# Substitutions in a minibinder against inorganic pyrophosphatase

The surface of inorganic pyrophosphatase covered by this binder runs from an N-terminal helix across several strands to the loops around them. It is largely nonpolar, with charged side chains at its margins. The binder, 63 residues long, lies over it with two helices, their connecting loop and a long tail. All structures and binding outcomes here are predictions, untested by experiment.

Target sequence: MENLFWSRLDQLIASSEIIIDRPKGSRHPRYPDFTYPLDYGYLTGTTTVDGHGVDVWQGSVEHRRLTAIACTVDIEKKDAEIKLIIGCTEEDIGIIEDFHNGPFQSAIIIRRE

Starting binder: MSKAERFGRRTLADVVRALEANGLPVELSDEERARIVSAFAELIERIPNRDLVDDDDFRIGFN

Backbone model:
Amino acid sequence: MENLFWSRLDQLIASSEIIIDRPKGSRHPRYPDFTYPLDYGYLTGTTTVDGHGVDVWQGSVEHRRLTAIACTVDIEKKDAEIKLIIGCTEEDIGIIEDFHNGPFQSAIIIRRE
Amino acid sequence: MSKAERFGRRTLADVVRALEANGLPVELSDEERARIVSAFAELIERIPNRDLVDDDDFRIGFN
Repeated sequence: MENLFWSRLDQLIASSEIIIDRPKGSRHPRYPDFTYPLDYGYLTGTTTVDGHGVDVWQGSVEHRRLTAIACTVDIEKKDAEIKLIIGCTEEDIGIIEDFHNGPFQSAIIIRRE
Repeated sequence: MSKAERFGRRTLADVVRALEANGLPVELSDEERARIVSAFAELIERIPNRDLVDDDDFRIGFN
């Protein structure tokens, strides 16, 4: 039986366009010694409190399947978010987890089952 | 219920509300709810001096 939460996230992605504004290898805007290890961006056309789109990590797998979410808390910005993880191998997911578990953020990955 | 669990429940409620705002109402199983609530509860407990952090200061949801 299809999980409704993940199914709704699939629908959100399908009704949206992914915009990569931090391509792999680009510098972090606040910490220029850090680079983005994978494509990072957002879903355009989604509604949020700030009018900003939902954040997305895009990995190396072509079919762009949603396989996980990253639950993040940023103590400096004081935000708690869910970020979508699409087209990612397990290696990619480990890279994302390491990226978000640094001096300013903590993250827990929830994998789709 | 602990302060951390309350934070996790609030965070999940805001996620559900954001999905509803995008025309995507959702009903989570008890298992899905527990996984997400526990994730955010654990994350807030990792903050040093978390008793000094007002969870109302956090912006929550899809952003």

Each candidate carries two substitutions and is compared with the template, the best design up to that point. Substitutions always belong to the binder, and target residues are identified as such.

## L19F and E42D

The pair L19F and E42D is strongly disfavored by the calculation. In the template, L19 on the first helix rests against target F5, and E42 on the second lies along target I108. The candidate has no reliable modelled placement, so crowding by the new ring and lost reach in the shorter acid are only possibilities.

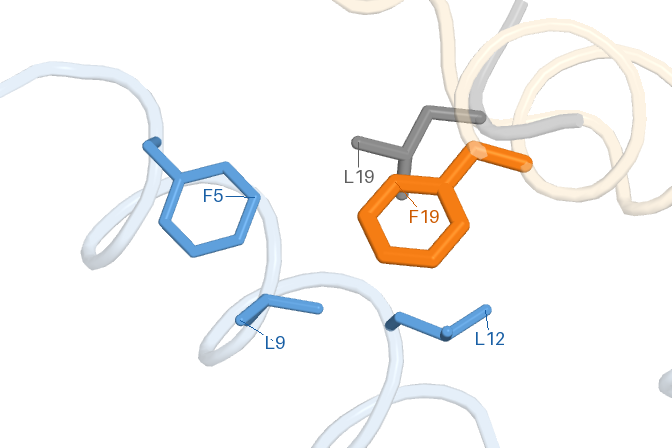
L19F beside target F5, L9 and L12, with the old side chain gray, the new one orange and target residues blue. In every panel, a dashed line is a polar contact in that particular model; only those that persist from model to model count as bonds in the text.

## F7V and F40W

The calculation strongly disfavors F7V with F40W. Binder F7 covers target V73 and A80, while F40 sits among target C71, V73, A80, E81 and I82. One substitution shrinks a ring to a small branch and the other enlarges its neighbor. This may spoil the fit over the strands, but no dependable complex emerges to show it.

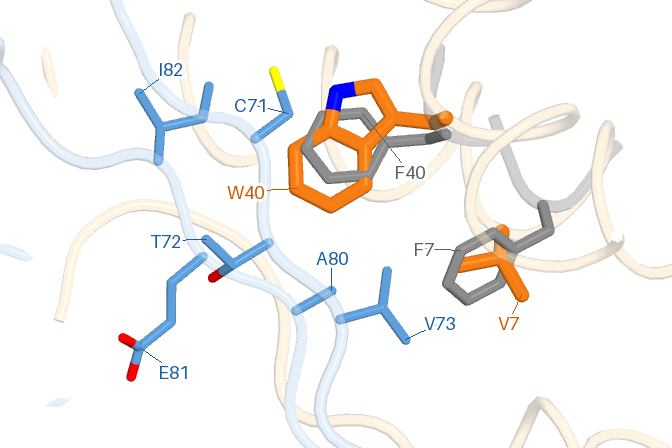
F40W and F7V with target C71, V73, A80 and I82.

## L19I and L24R

Together, L19I and L24R are heavily disfavored. Isoleucine keeps the contact with target F5 and adds target L9. In the connecting loop, L24 lies across target R8, Q11 and L12, whereas arginine retains only R8. It also brings positive charge close to that positive side chain, a plausible source of the penalty.

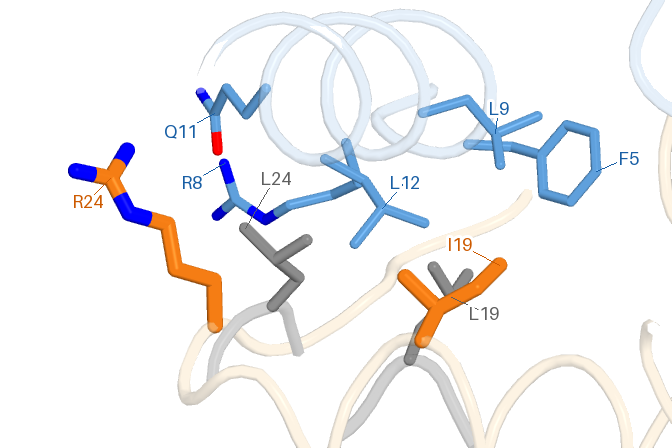
L24R and L19I near target F5, R8, L9, Q11 and L12.

## L19K and G61N

A candidate with L19K and G61N is strongly disfavored, and its placement is uncertain. Lysine puts a charge where leucine meets the ring of target F5. In the tail, G61 forms a backbone hydrogen bond with target A80, and so close an approach may leave little room for an asparagine side chain.

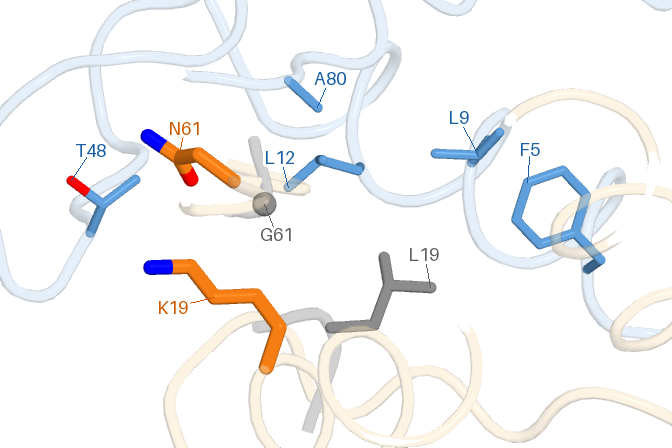
G61N and L19K with target F5, L9, L12 and A80.

## D14G and F58W

The combination of D14G and F58W is favored by the calculation and becomes the template. Position 14, on the first helix, has no lasting target contact in either form. In the tail, tryptophan meets target V73, K78 and D79 just as phenylalanine does, but offers a broader face. Elsewhere, binder T11 reaches target A80, and binder D55 forms a salt bridge with target K78. The larger ring may seat the tail better, although its effect cannot be separated from that of D14G.

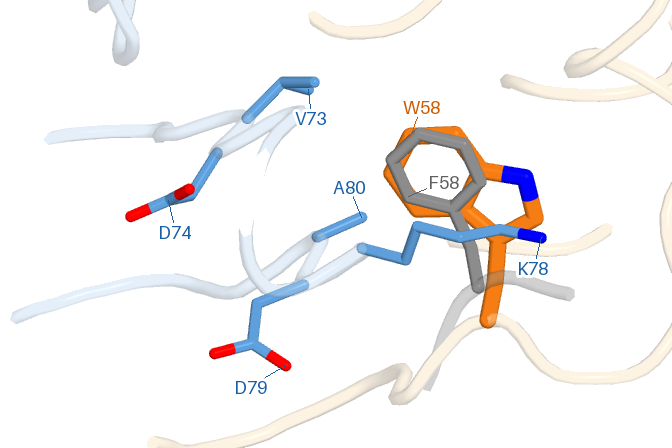
F58W among target V73, D74, K78, D79 and A80.

## P25E and V26L

Introducing P25E and V26L gives a strongly disfavored candidate. The backbone hydrogen bond from position 25 to target R8 survives. However, V26 touches both target F5 and R8, and leucine keeps only R8. Binder L19 also shifts from target F5 to L9, suggesting that the altered loop sits less snugly around the target helix.

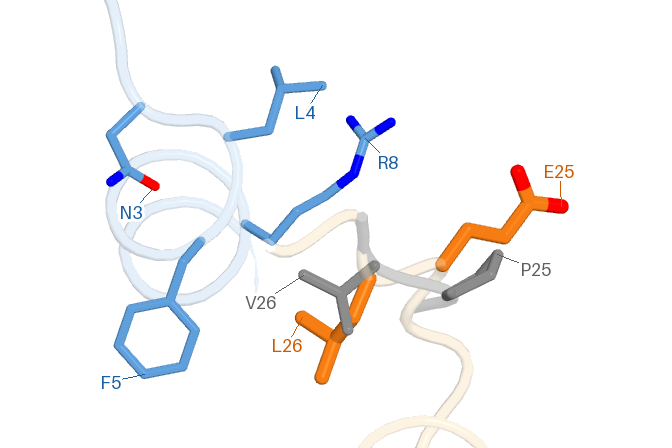
V26L and P25E next to target L4, F5 and R8.

## R35F and I36W

R35F with I36W, both on the second helix, is disfavored by a wide margin. Arginine lies against target I110 and hydrogen-bonds to the backbone of target R111, and phenylalanine keeps neither interaction. Tryptophan extends the reach of position 36 from target F5 to W6, I69 and I110. Meanwhile, binder F7 and T11 leave target A80, so the added bulk may disturb the fit elsewhere.

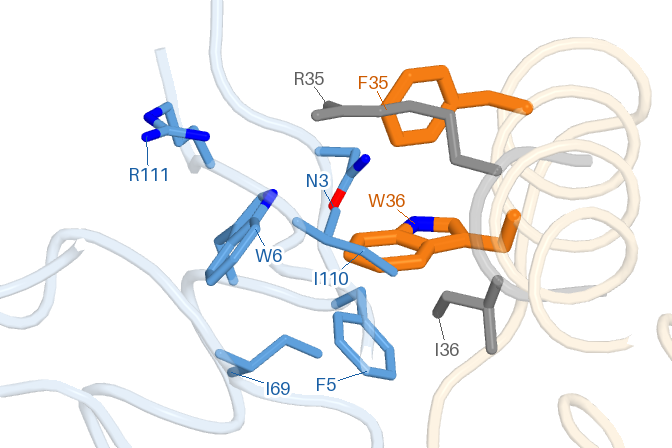
I36W and R35F with target F5, W6, I69, I110 and R111.

## V26Y and W58Q

The calculation strongly disfavors V26Y and W58Q together and finds no convincing arrangement of the complex. Tyrosine is much larger than the valine beside target F5 and R8. Glutamine removes the aromatic face that meets target V73, K78 and D79. Either change could be responsible.

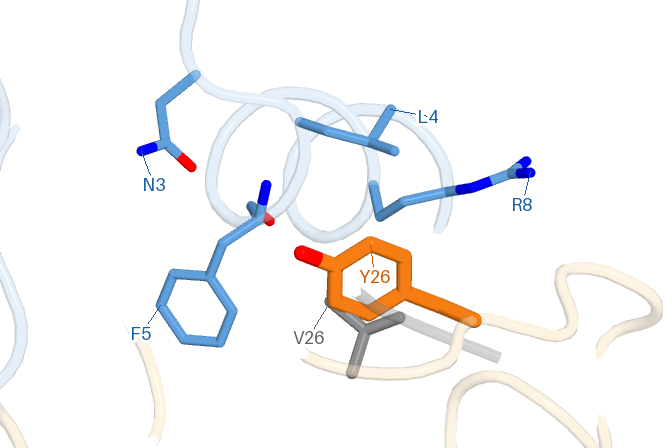
V26Y beside target N3, L4, F5 and R8.

## E27L and D57A

With E27L and D57A, the design is strongly disfavored and adopts a different pose. Binder E27 only grazes target L4 and F5, but D57 in the tail forms a salt bridge with target K78. Neither replacement holds a steady contact. Losing the charge pair may matter, though the changed pose obscures the cause.

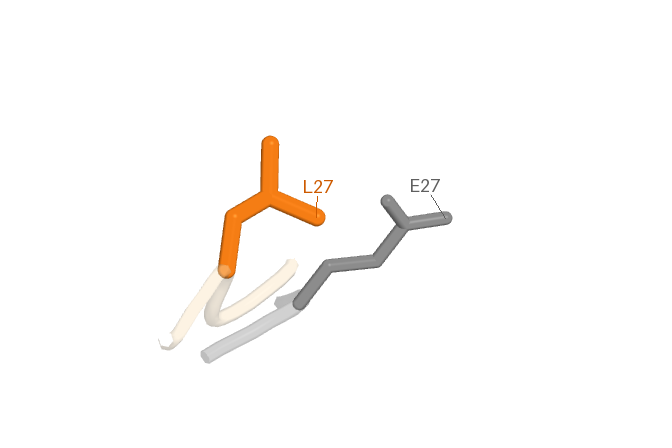
E27L, with the old binder laid onto the new pose and no target residue close enough to draw.

## I36L and R59Q

The substitutions I36L and R59Q are disfavored by the calculation. Leucine keeps target F5 and adds I110. In the tail, glutamine preserves the backbone hydrogen bonds to target K78 and A80, but cannot reproduce arginine's salt bridges with target D50 and D79. Neutralizing a charge that faces two acids is a reasonable explanation.

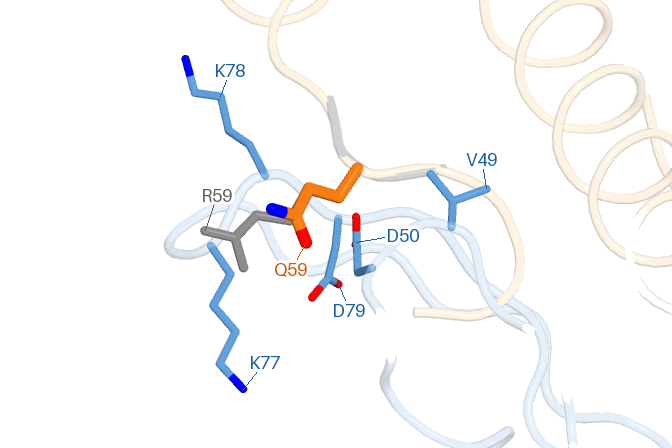
R59Q near target D50, K78 and D79.

## N22D and F40L

Pairing N22D with F40L yields a strongly disfavored design with no trustworthy pose. At the end of the first helix, N22 touches target L12 and T46 and hydrogen-bonds to the backbone of target T47. Aspartate has a similar shape but lacks the amide's hydrogen-bond donor. Leucine at position 40, for its part, offers the target strands less surface than phenylalanine.

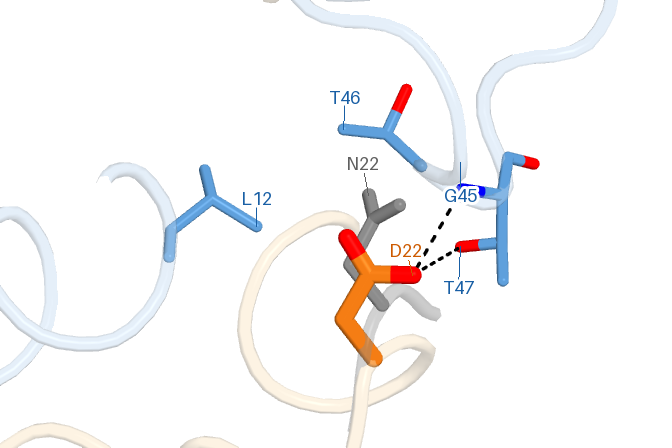
N22D with target L12, T46 and T47.

## L52A and D55E

The calculation disfavors L52A with D55E, both in the tail. Binder L52 merely brushes target K78, whereas D55 forms a salt bridge with it. Neither new residue stays in contact, and the bridge from binder D57 to K78 disappears too. Since glutamate conserves the charge, the geometry around this lysine seems to matter as well.

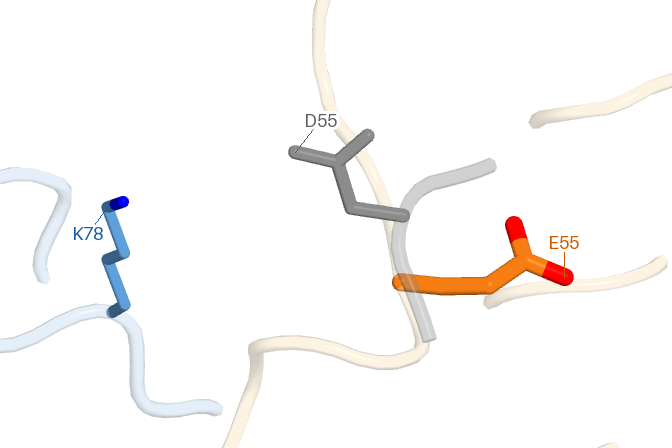
D55E beside target K78.

## A34D and I36F

A34D combined with I36F is sharply disfavored. Position 34, on the second helix, stays clear of the target. Phenylalanine at 36 adds target I69 and I110 to the contact with F5, while binder A39 loses target C71 and binder F62 loses target L12. As with tryptophan here, a ring gains local contacts while others are lost, which hints at crowding.

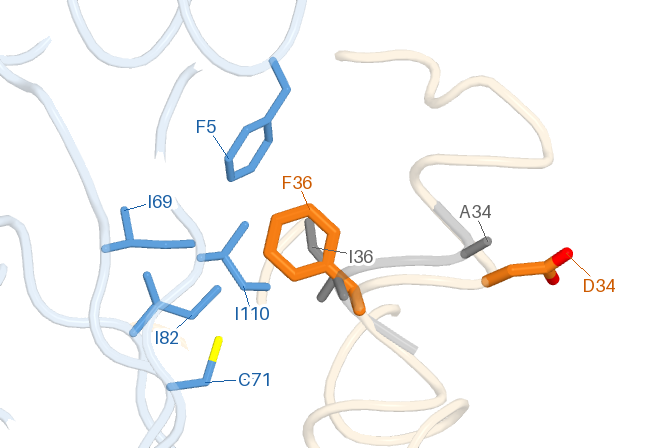
I36F and A34D with target F5, I69, C71 and I110.

## E32K and I44K

Two lysines on the second helix, E32K and I44K, are strongly disfavored. E32 skims target L4, F5 and W6, while its replacement skims target N3, W6, R111 and R112, where like charges may repel. Position 44 loses its faint contact with target V73, and binder R35 and F40 lose target I110 and V73, respectively. The substituted positions touch too lightly for their contacts alone to explain the result.

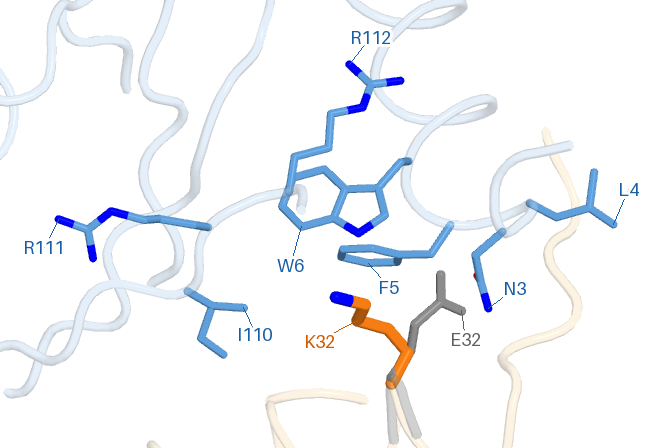
E32K near target N3, W6, R111 and R112.

## T11V and F62L

T11V and F62L are together favored by the calculation, and both pass into the template. Valine keeps threonine's contact with target A80, presenting a methyl in place of a hydroxyl to that nonpolar residue. Near the tail's end, leucine retains target V54 and I82 but gives up L12, and binder N63 gains a hydrogen bond to target D50. Better chemical matching at 11 or an easier fit at 62 could account for the gain.

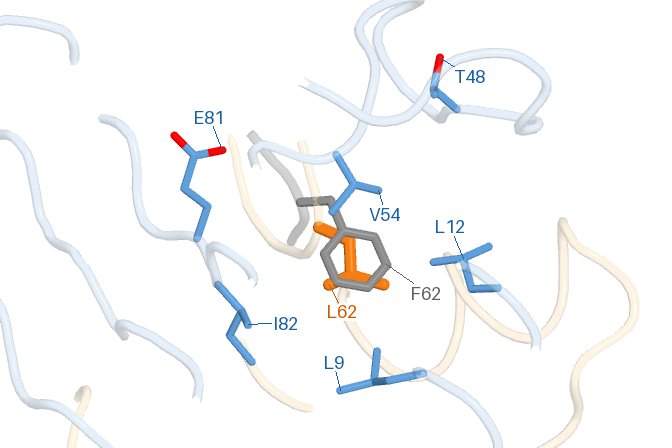
F62L among target L12, V54 and I82.

## F40H and R46M

The candidate bearing F40H and R46M is strongly disfavored. Histidine keeps target C71 and I82 but loses phenylalanine's contacts with V73, A80 and E81. At the end of the second helix, R46 lightly touches target N101 and S106 through I108, and methionine grazes only S106. A smaller, more polar ring at 40 probably suits the greasy strand surface poorly.

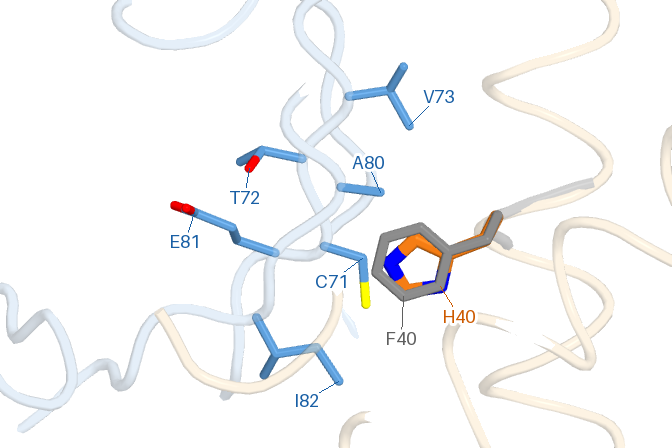
F40H with target C71, V73, A80, E81 and I82.

## E42I and L43K

The calculation weighs heavily against E42I with L43K. Isoleucine preserves the contact with target I108. L43, on the second helix, spans target C71 through V73 and S106 through I108. Lysine loses C71 and T72 while gaining hydrogen bonds to target N101 and the backbone of target A107. These may not repay the cost of placing a charge in a largely nonpolar site.

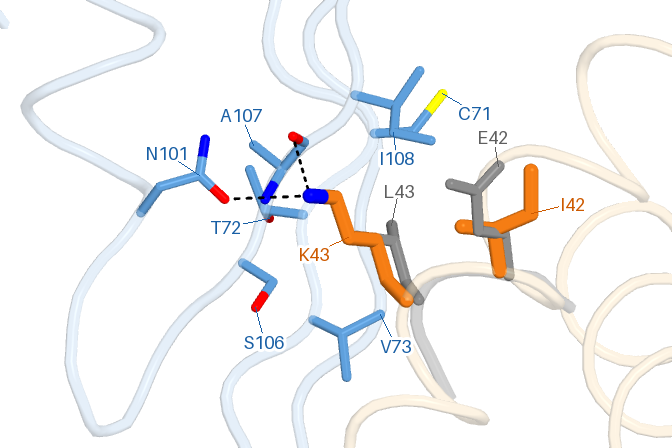
L43K and E42I with target C71, V73, N101, S106, A107 and I108.

## L43A and I47L

L43A with I47L is favored by the calculation and is carried into the template. Alanine keeps only target V73 and S106, but its backbone now hydrogen-bonds to S106. Just past the helix, I47 touches target I75 alone, whereas leucine also reaches V73, F104, Q105 and S106. Binder R46 gains a hydrogen bond to the backbone of target A107. The small residue may let the helix end settle closer while leucine fills the adjoining space, though neither is tested alone.

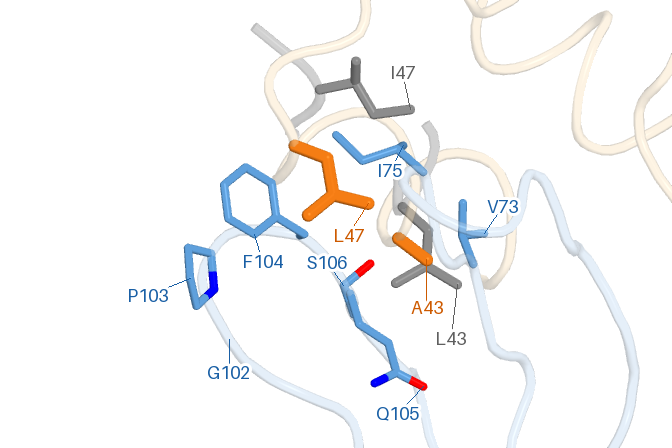
L43A and I47L among target V73, I75, F104, Q105 and S106.

## F40L and R59L

Leucines at two sites, F40L and R59L, are strongly disfavored, so the template stands. Position 40 keeps target C71 but loses E81 and I82. Position 59 retains its backbone hydrogen bonds and its contact with target D79, but no longer reaches target D50. Less coverage of the strands and a nonpolar group beside an acid could both contribute.

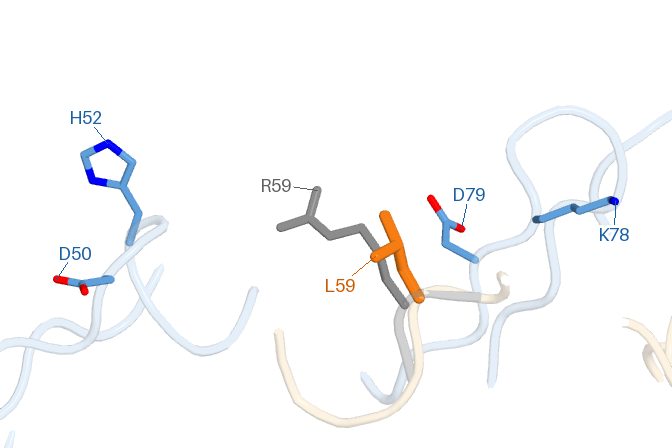
R59L near target D50, K78 and D79.

## The final design and the target's preferences

The best design carries T11V, D14G, L43A, I47L, F58W and F62L. The calculation strongly favors it over the starting binder and models its interface with confidence.

Final binder: MSKAERFGRRVLAGVVRALEANGLPVELSDEERARIVSAFAEAIERLPNRDLVDDDDWRIGLN

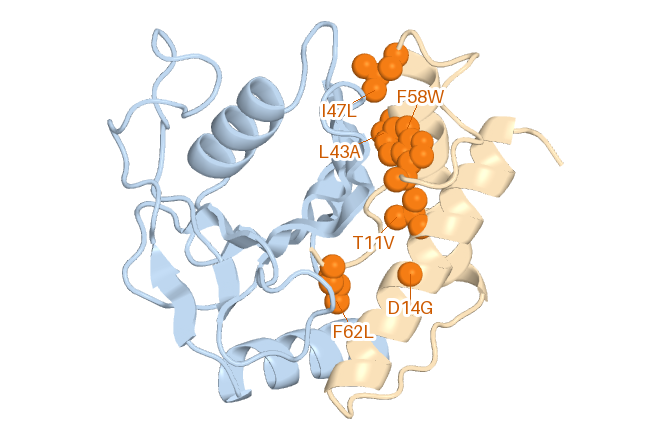
The whole final complex, with the target pale blue, the binder pale orange and side chains that differ from the start as orange spheres.

Because substitutions come in pairs, preferences at single positions remain inferences. Against the target helix, the predictions favor moderately sized nonpolar side chains: binder L19, V26, L28 and I36 around target F5, and binder L24 across target R8, Q11 and L12. Binder N22 supplies a neutral amide beside the backbone of target T47.

Over the strands, they favor binder F7, V11, V15 and L62 against target V73, A80 and I82, and above all phenylalanine at 40, where every replacement tried belongs to a strongly disfavored candidate. At the end of the second helix, they favor a small residue at 43 paired with leucine at 47.

In the tail, they favor a broad aromatic ring at 58, aspartates at 55 and 57 facing target K78, and arginine at 59 facing target D50 and D79. The backbone of binder R59 and G61 pairs with the target strand from K78 to I82.

The predictions argue against aromatic bulk at 19, 26 or 36, positive charge at 19, 24 or 43, and removal of the tail's complementary charges. Extra contacts from an enlarged side chain appear to be worth little if the rest of the binder loses its fit.